# Mutating a nanobody against acyl carrier protein

The target is an acyl carrier protein, a small protein that carries growing acyl chains between biosynthetic enzymes.

Target sequence: MKRSEILAEVKAMLAEFGGVDPEQVDEQTAFIADLGLDSLVLVRMTVVAEERFGVRIPDEVAWELHTVGAVVGHVEEALAERPGVADRGRR

Starting nanobody (VHH): EVQLVESGGGLVQPGGSLTLSCAASGSTSGIGTMAWYRQAPGKKRELVAGIDNSGSTLYMDSVKGRFTISRDNAKNSVYLQMNSLRAEDTAVYYCAAGVEVDGLIRAYWGQGTLVTVSS

Modelled complex:
Amino acid sequence: MKRSEILAEVKAMLAEFGGVDPEQVDEQTAFIADLGLDSLVLVRMTVVAEERFGVRIPDEVAWELHTVGAVVGHVEEALAERPGVADRGRR
Amino acid sequence: EVQLVESGGGLVQPGGSLTLSCAASGSTSGIGTMAWYRQAPGKKRELVAGIDNSGSTLYMDSVKGRFTISRDNAKNSVYLQMNSLRAEDTAVYYCAAGVEVDGLIRAYWGQGTLVTVSS
Repeated sequence: MKRSEILAEVKAMLAEFGGVDPEQVDEQTAFIADLGLDSLVLVRMTVVAEERFGVRIPDEVAWELHTVGAVVGHVEEALAERPGVADRGRR
Repeated sequence: EVQLVESGGGLVQPGGSLTLSCAASGSTSGIGTMAWYRQAPGKKRELVAGIDNSGSTLYMDSVKGRFTISRDNAKNSVYLQMNSLRAEDTAVYYCAAGVEVDGLIRAYWGQGTLVTVSS
């Protein structure tokens, strides 16, 4: 899955759960500092991301994903490590 | 620096109840969200429930209707009332707190308290 596709899905989640305009979001956007979201929304988003992307986000990482780009980067790395991912970029 | 200490774990029969407590100490002024996680034998640690400063809550579907999270901000404490316990609730339960420092969140974790649900 391309990084740009992961970003688009994260923007969709922000629109769904955070009430955020996805057009105002880029990888540098900070969830709390820029969007005013509380940390409970961040925890919820990581649970949803695990389900939608089929990846694991360790709990200690979930609390520290402060920007949109951090979430996208973690998901990208996790997808690259999944057995049986259809992506040509194996291991 | 924040220290979290859980208590209230133990052995209980299916259908029983337990209340877990977690007290935060140290530099607690920036604590926002507090949460309970659990790790069952052979599984990865998972979220159970969370609560923010305003009292808004989040529950995983597996515990919704059976568990209630609450907090006492004056005591910097969070609680988990667990009712209708099942064998699959057996786990080490961890308290977590997110602290905002310089626009970032730093997570702190307790050492865990064991809950065993067995007849």

Numbering runs sequentially along each chain and follows no antibody scheme. The site on the target is mostly helical, with hydrophobic I32, A33, L40, L42, V43, V47 and W63 alongside polar S39, R44 and D59. Target loops add D38, R56 and H66. Every structure here, and every gain, loss or tie in binding, is computed rather than measured.

## S54G and G98L

For the S54G/G98L variant, predicted affinity improves over the starting design. In CDR3, G98 only grazes target W63, whereas leucine packs against target W63 and S39. CDR2 position 54 has no lasting contact either way. Covering the tryptophan ring plausibly outweighs the contacts lost by binder T33 and Y37, though neither mutation is tested alone. Both carry forward.

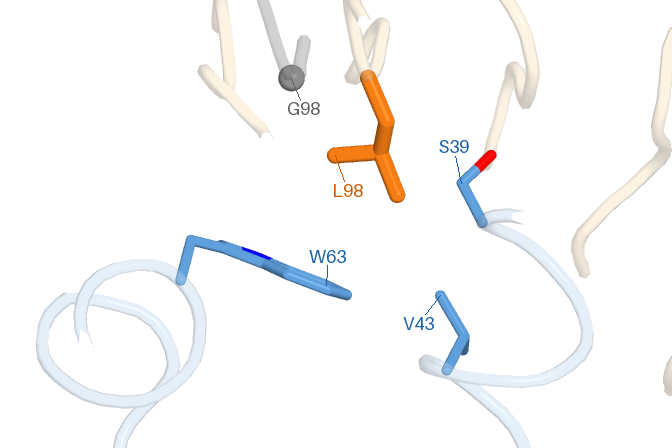
G98L beside target S39, V43 and W63, with the old residue gray, the new one orange and the target's residues blue. These views use one predicted model apiece and draw its polar contacts as dashes; the text goes by what most predictions agree on, which may be fewer bonds.

## S56E and D102N

Against the target, S56E with D102N makes for an essentially unchanged binder in the prediction. The longer glutamate in CDR2 rests on target L40, which serine only brushes, while CDR3 position 102 forms no steady contact before or after. The added packing brings no evident benefit, and neither mutation is kept.

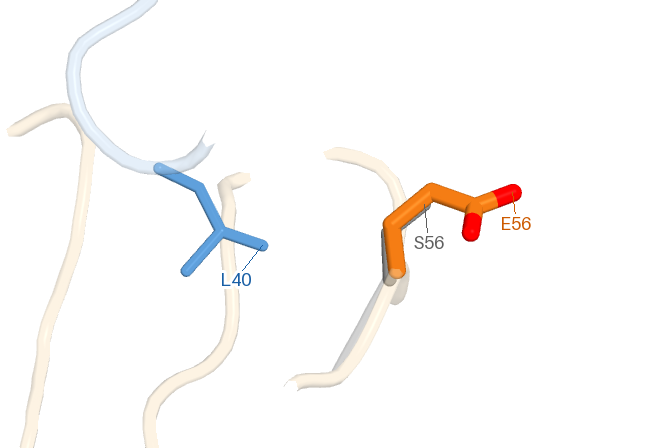
S56E next to target L40.

## L104I

With L104I, binding is expected to stay level with the best design so far. Both isomers lie against target H66, suggesting that this CDR3 contact is insensitive to where the side chain branches. Leucine stays.

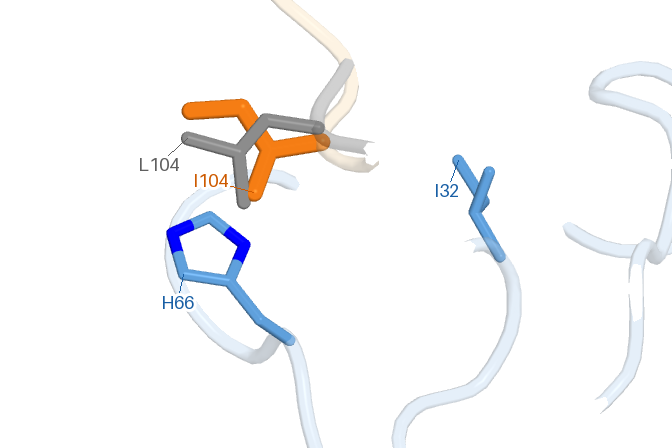
L104I with target I32 and H66.

## L58D and L98I

Carrying L58D and L98I, the binder is predicted to bind far less readily. Beforehand, L58 in CDR2 touches target L40, V43 and R44, and binder L98 meets target S39 and W63. The variant cannot be placed reliably on the target, so its contacts are unknown. A charge near hydrophobic residues or a branch closer to the backbone could be responsible. Both mutations are dropped.

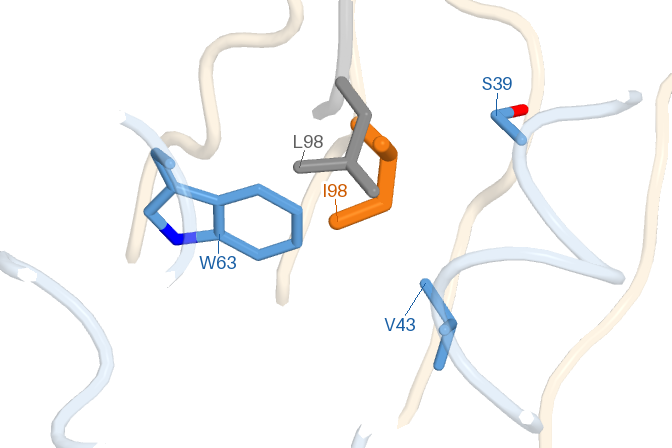
L98I with target S39, V43 and W63.

## L98W

L98W within CDR3 strongly disfavors modelled binding. Tryptophan retains leucine's contacts with target S39 and W63 and also reaches target V43, so the contacts alone do not explain the decline. The double ring may be too large to settle comfortably here. Leucine is retained.

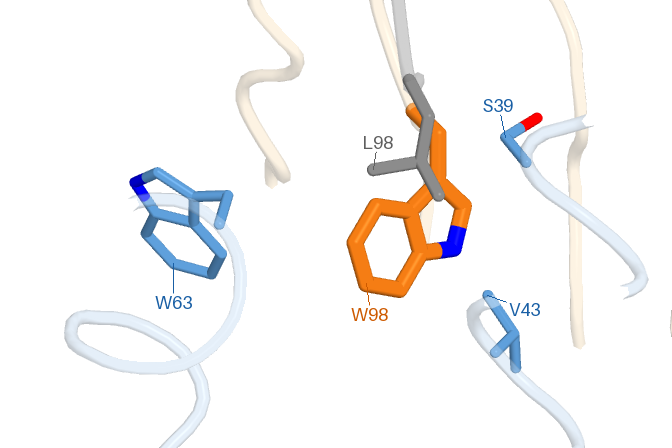
L98W beside target S39, V43 and W63.

## D52V and I105V

Introducing D52V and I105V lowers predicted affinity. In CDR2, V52 removes a negative charge near target D38 and packs against target D38 and L40. In CDR3, the shorter V105 keeps target W63 but loses target I32. That loss may outweigh both the charge relief and gains elsewhere, including hydrogen bonding from binder E100 to target S39, but the effects are not separated. Neither mutation is kept.

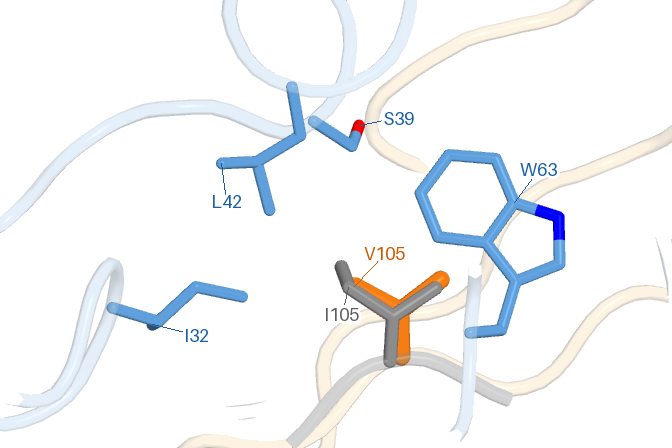
I105V among target I32, S39, L42 and W63.

## G103A

For the G103A variant, computed affinity holds steady. The added methyl group in CDR3 turns a glancing approach to target I32 and A33 into packing, apparently too small a change to matter. Glycine remains.

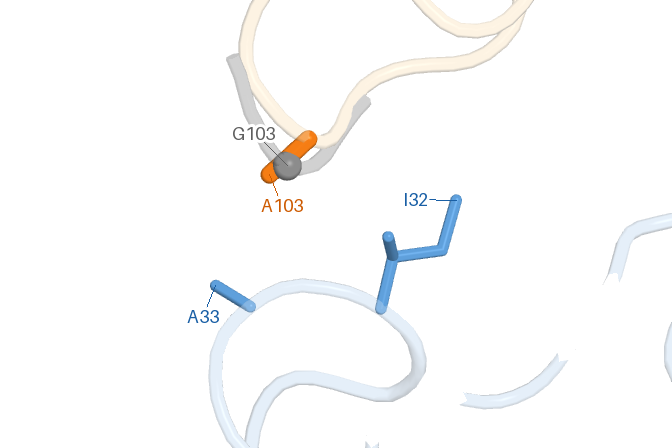
G103A beside target I32 and A33.

## D52N

D52N makes for a better predicted binder. The binder's aspartate sits close to target D38, pairing two negative charges. Asparagine is similar in size but neutral, and its amide hydrogen-bonds to target D38 while still resting on target L40. Trading repulsion for a hydrogen bond likely explains the gain. D52N joins S54G and G98L in the best design so far.

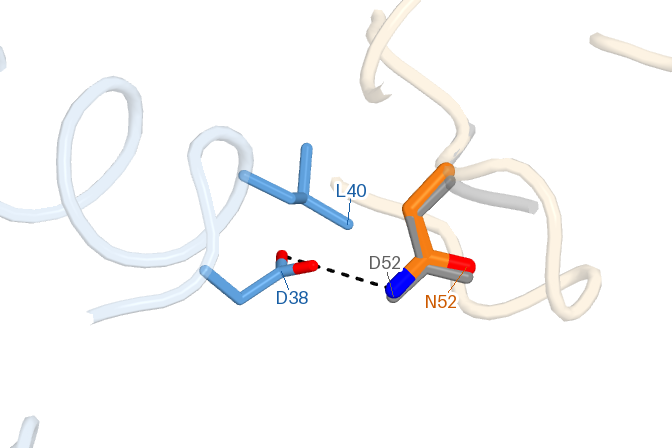
D52N with target D38 and L40.

## T33F and A107L

Once T33F and A107L are introduced, binding is expected to fall far below the best design so far. In CDR1, T33 hydrogen-bonds to target S39 and the backbone of target L40. Phenylalanine touches both and reaches target V43, but the hydrogen bonds vanish, and binder L58 loses target L40. CDR3 position 107 contacts target W63 either way. The lost polar bonds are the likelier cause, and the pair is discarded.

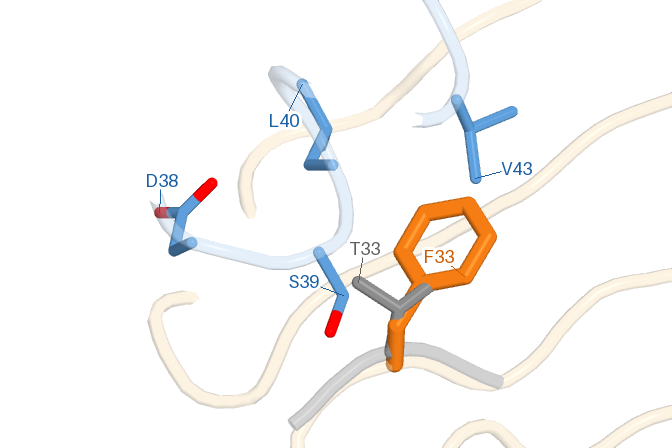
T33F near target D38, S39, L40 and V43.

## G32Q and I105F

With G32Q and I105F, the modelled binder engages the target much less readily. CDR1 position 32 only skims target S39 as either residue. Binder I105 spans target I32 and W63, whereas phenylalanine meets target I32, S39 and L42 and gives up W63. The ring may fit poorly, although losing glycine's flexibility could also contribute. Neither mutation carries forward.

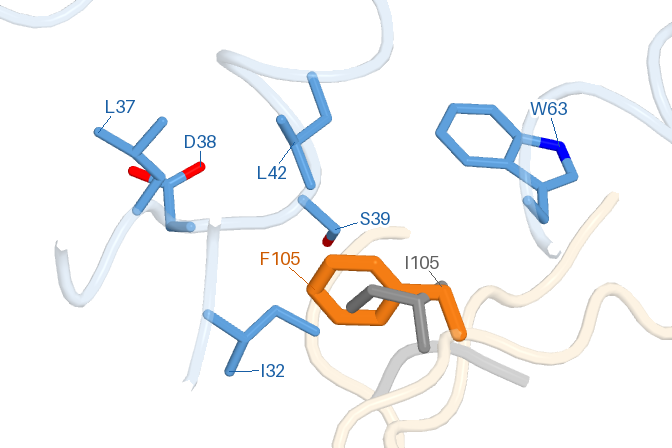
I105F among target I32, S39, L42, W63 and their neighbors.

## S56A and E100G

Together, S56A and E100G disfavor predicted binding. Binder position 56 remains in marginal contact with target L40. In CDR3, E100 leans on target I32, and glycine gives up that contact. The missing side chain, or a floppier loop, plausibly accounts for the decline. Both mutations are set aside.

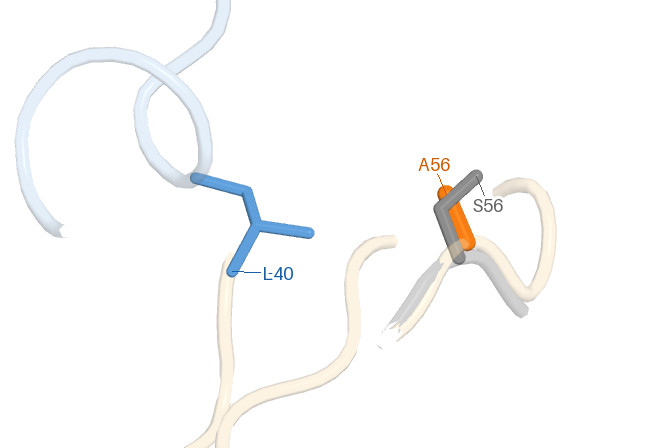
S56A next to target L40.

## L98F and L104I

Introducing L98F and L104I raises computed affinity. Binder F98 keeps target W63 and exchanges target S39 for V43, a more hydrophobic partner for a phenyl ring. Binder I104 still meets target H66. Elsewhere, binder G103 gains a backbone-to-backbone hydrogen bond with target A33, while binder L58 loses target V43. Since L104I alone is neutral in an earlier design, L98F probably drives the gain. Both carry forward.

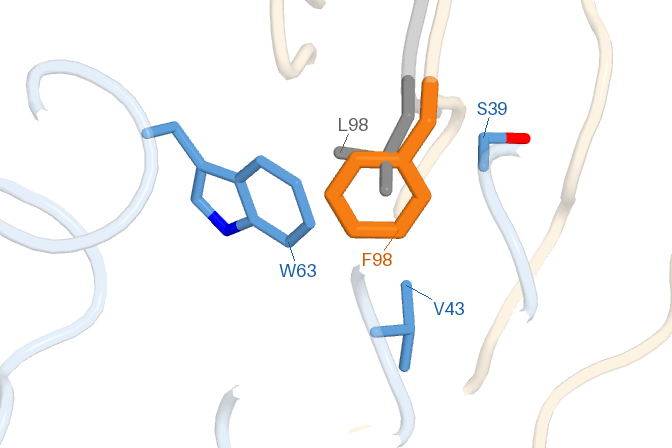
L98F beside target S39, V43 and W63.

## T33K and S56M

For the T33K/S56M variant, predicted affinity declines sharply. No dependable bound arrangement emerges, so new contacts cannot be assigned. Binder S56 has only a slight touch on target L40 to lose, whereas binder T33 hydrogen-bonds to target S39 and L40. A long, charged lysine probably cannot reproduce that close fit. The pair is dropped.

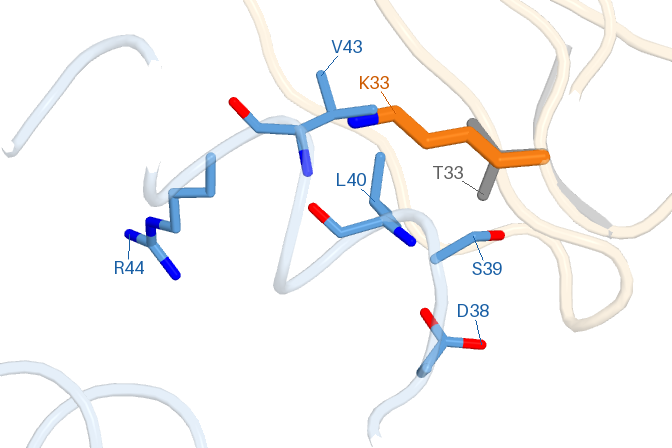
T33K laid onto the earlier design's pose, near target D38, S39, L40, V43 and R44.

## L58H and G103L

L58H with G103L makes for a binder of about the same predicted strength. Histidine gives up leucine's contact with target L40 but adds a hydrogen bond to target R44. Binder L103 packs against target A33 in place of glycine's backbone hydrogen bond, and binder M60 loses target V47. Gains and losses may cancel, and neither mutation is kept.

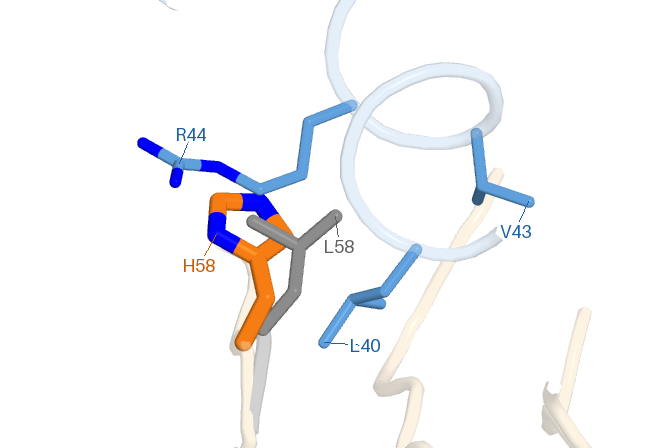
L58H with target L40, V43 and R44.

## L58D and E100R

With L58D and E100R, binding is expected to match the best design so far. Binder D58 loses target L40 but forms a salt bridge with target R44, and binder R100 rests on target I32 as glutamate does. Binder M60 loses target V47, and binder G103 loses its hydrogen bond to target A33, perhaps offsetting the salt bridge. Tolerance of aspartate here points toward L98I in the earlier L58D/L98I decline, although the surrounding sequences differ. Neither mutation is adopted.

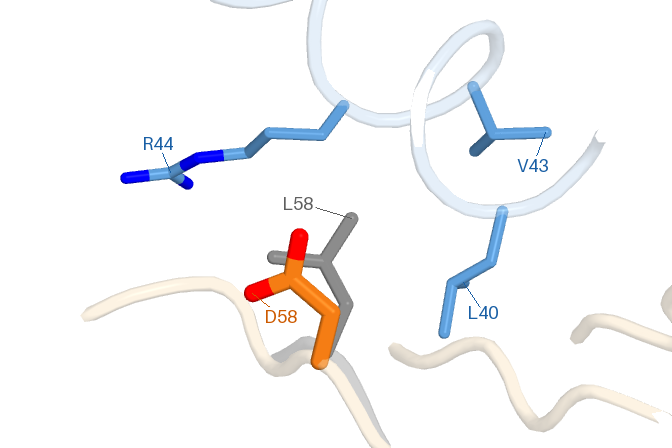
L58D with target L40, V43 and R44.

## F98Y and I105L

Bearing F98Y and I105L, the binder is predicted to bind far less readily. Binder Y98 keeps target V43, and binder L105 touches target I32 and S39, but both positions lose target W63. The hydrogen bond from binder G103 to target A33 also disappears. Uncovering the tryptophan is a likely cause, whether through the added hydroxyl, the shifted branch or both. The pair is discarded.

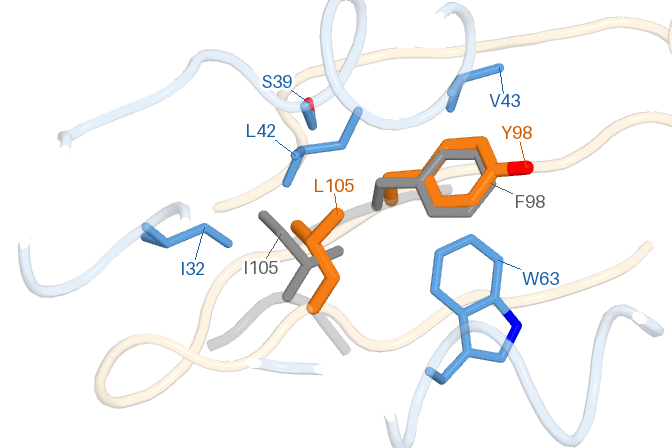
I105L and F98Y among target I32, S39, L42, V43 and W63.

## T33L and I104A

T33L and I104A within the binding loops strongly disfavor modelled binding, and the variant's position on the target is too uncertain to read contacts. Leucine lacks the hydroxyl that binder T33 offers to target S39 and L40, while alanine has less reach toward target H66 than isoleucine. The other replacements of T33 make the former the stronger suspect. Neither mutation is kept.

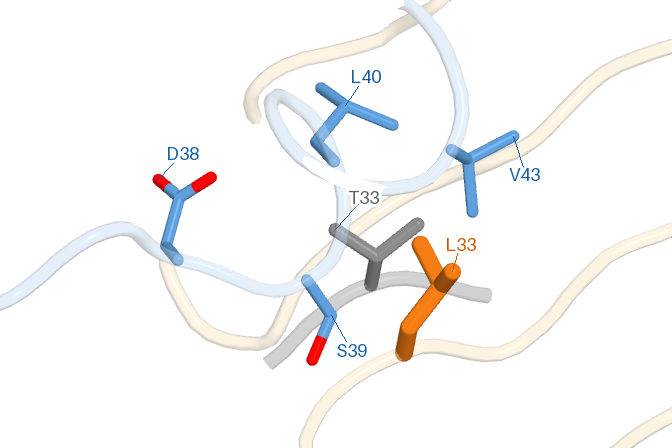
T33L near target D38, S39, L40 and V43.

## G103P

Introducing G103P lowers predicted affinity. Glycine's backbone hydrogen bond with target A33 is lost, and proline only brushes target I32 and A33. The G103L-containing variant loses that bond without an overall penalty, so proline's rigid backbone may be the larger problem. Glycine stays.

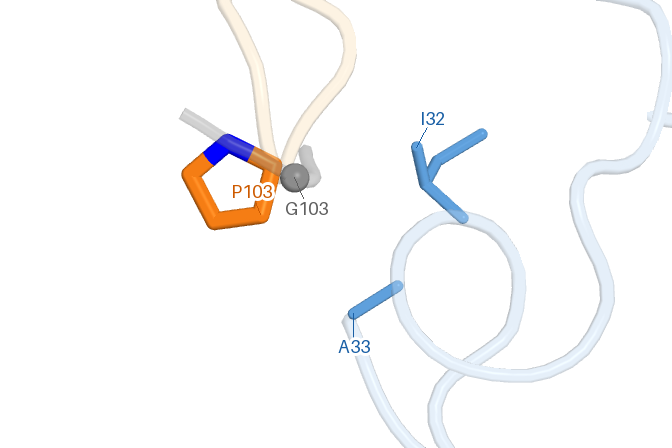
G103P beside target I32 and A33.

## The final design

The best design overall is the one reached with L98F and L104I. It differs from the start by D52N, S54G, G98F and L104I, and is predicted to bind far better, with a confidently modelled interface.

Final sequence: EVQLVESGGGLVQPGGSLTLSCAASGSTSGIGTMAWYRQAPGKKRELVAGINNGGSTLYMDSVKGRFTISRDNAKNSVYLQMNSLRAEDTAVYYCAAFVEVDGIIRAYWGQGTLVTVSS

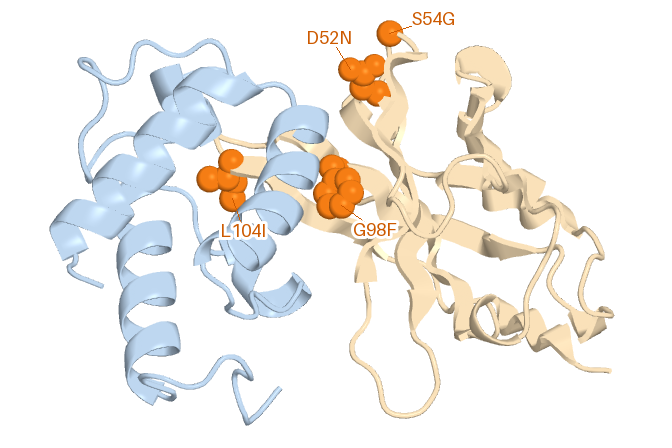
The whole final complex, with the target pale blue, the binder pale orange and side chains that differ from the start as orange spheres.

## What this target wants from a binder

The predictions favor well-fitted hydrophobic cover for target W63. Binder F98 links it to target V43, binder I105 links it to target I32, and binder A107 lies alongside. Shape appears to matter more than bulk: position 98 does well with leucine and apparently better with phenylalanine, but poorly with tryptophan. Variants with isoleucine or tyrosine at 98, or valine, leucine or phenylalanine at 105, all decline, though each carries a second mutation.

Around target D38, S39 and L40, the predictions favor small, neutral hydrogen-bonding residues, namely binder T33 and N52. They disfavor a negative charge at binder position 52, and every paired variant that puts a larger residue at binder position 33 fares far worse.

The remaining tested contacts look more forgiving. Binder position 58 accepts leucine or a polar partner for target R44, position 100 a long side chain of either charge against target I32, and position 104 leucine or isoleucine against target H66. Glycine at binder position 100 is suspect, and proline at 103 is disfavored. The unmutated framework completes the modelled interface, with binder R45 forming a salt bridge to target D59 and binder L47 and M60 covering target V47.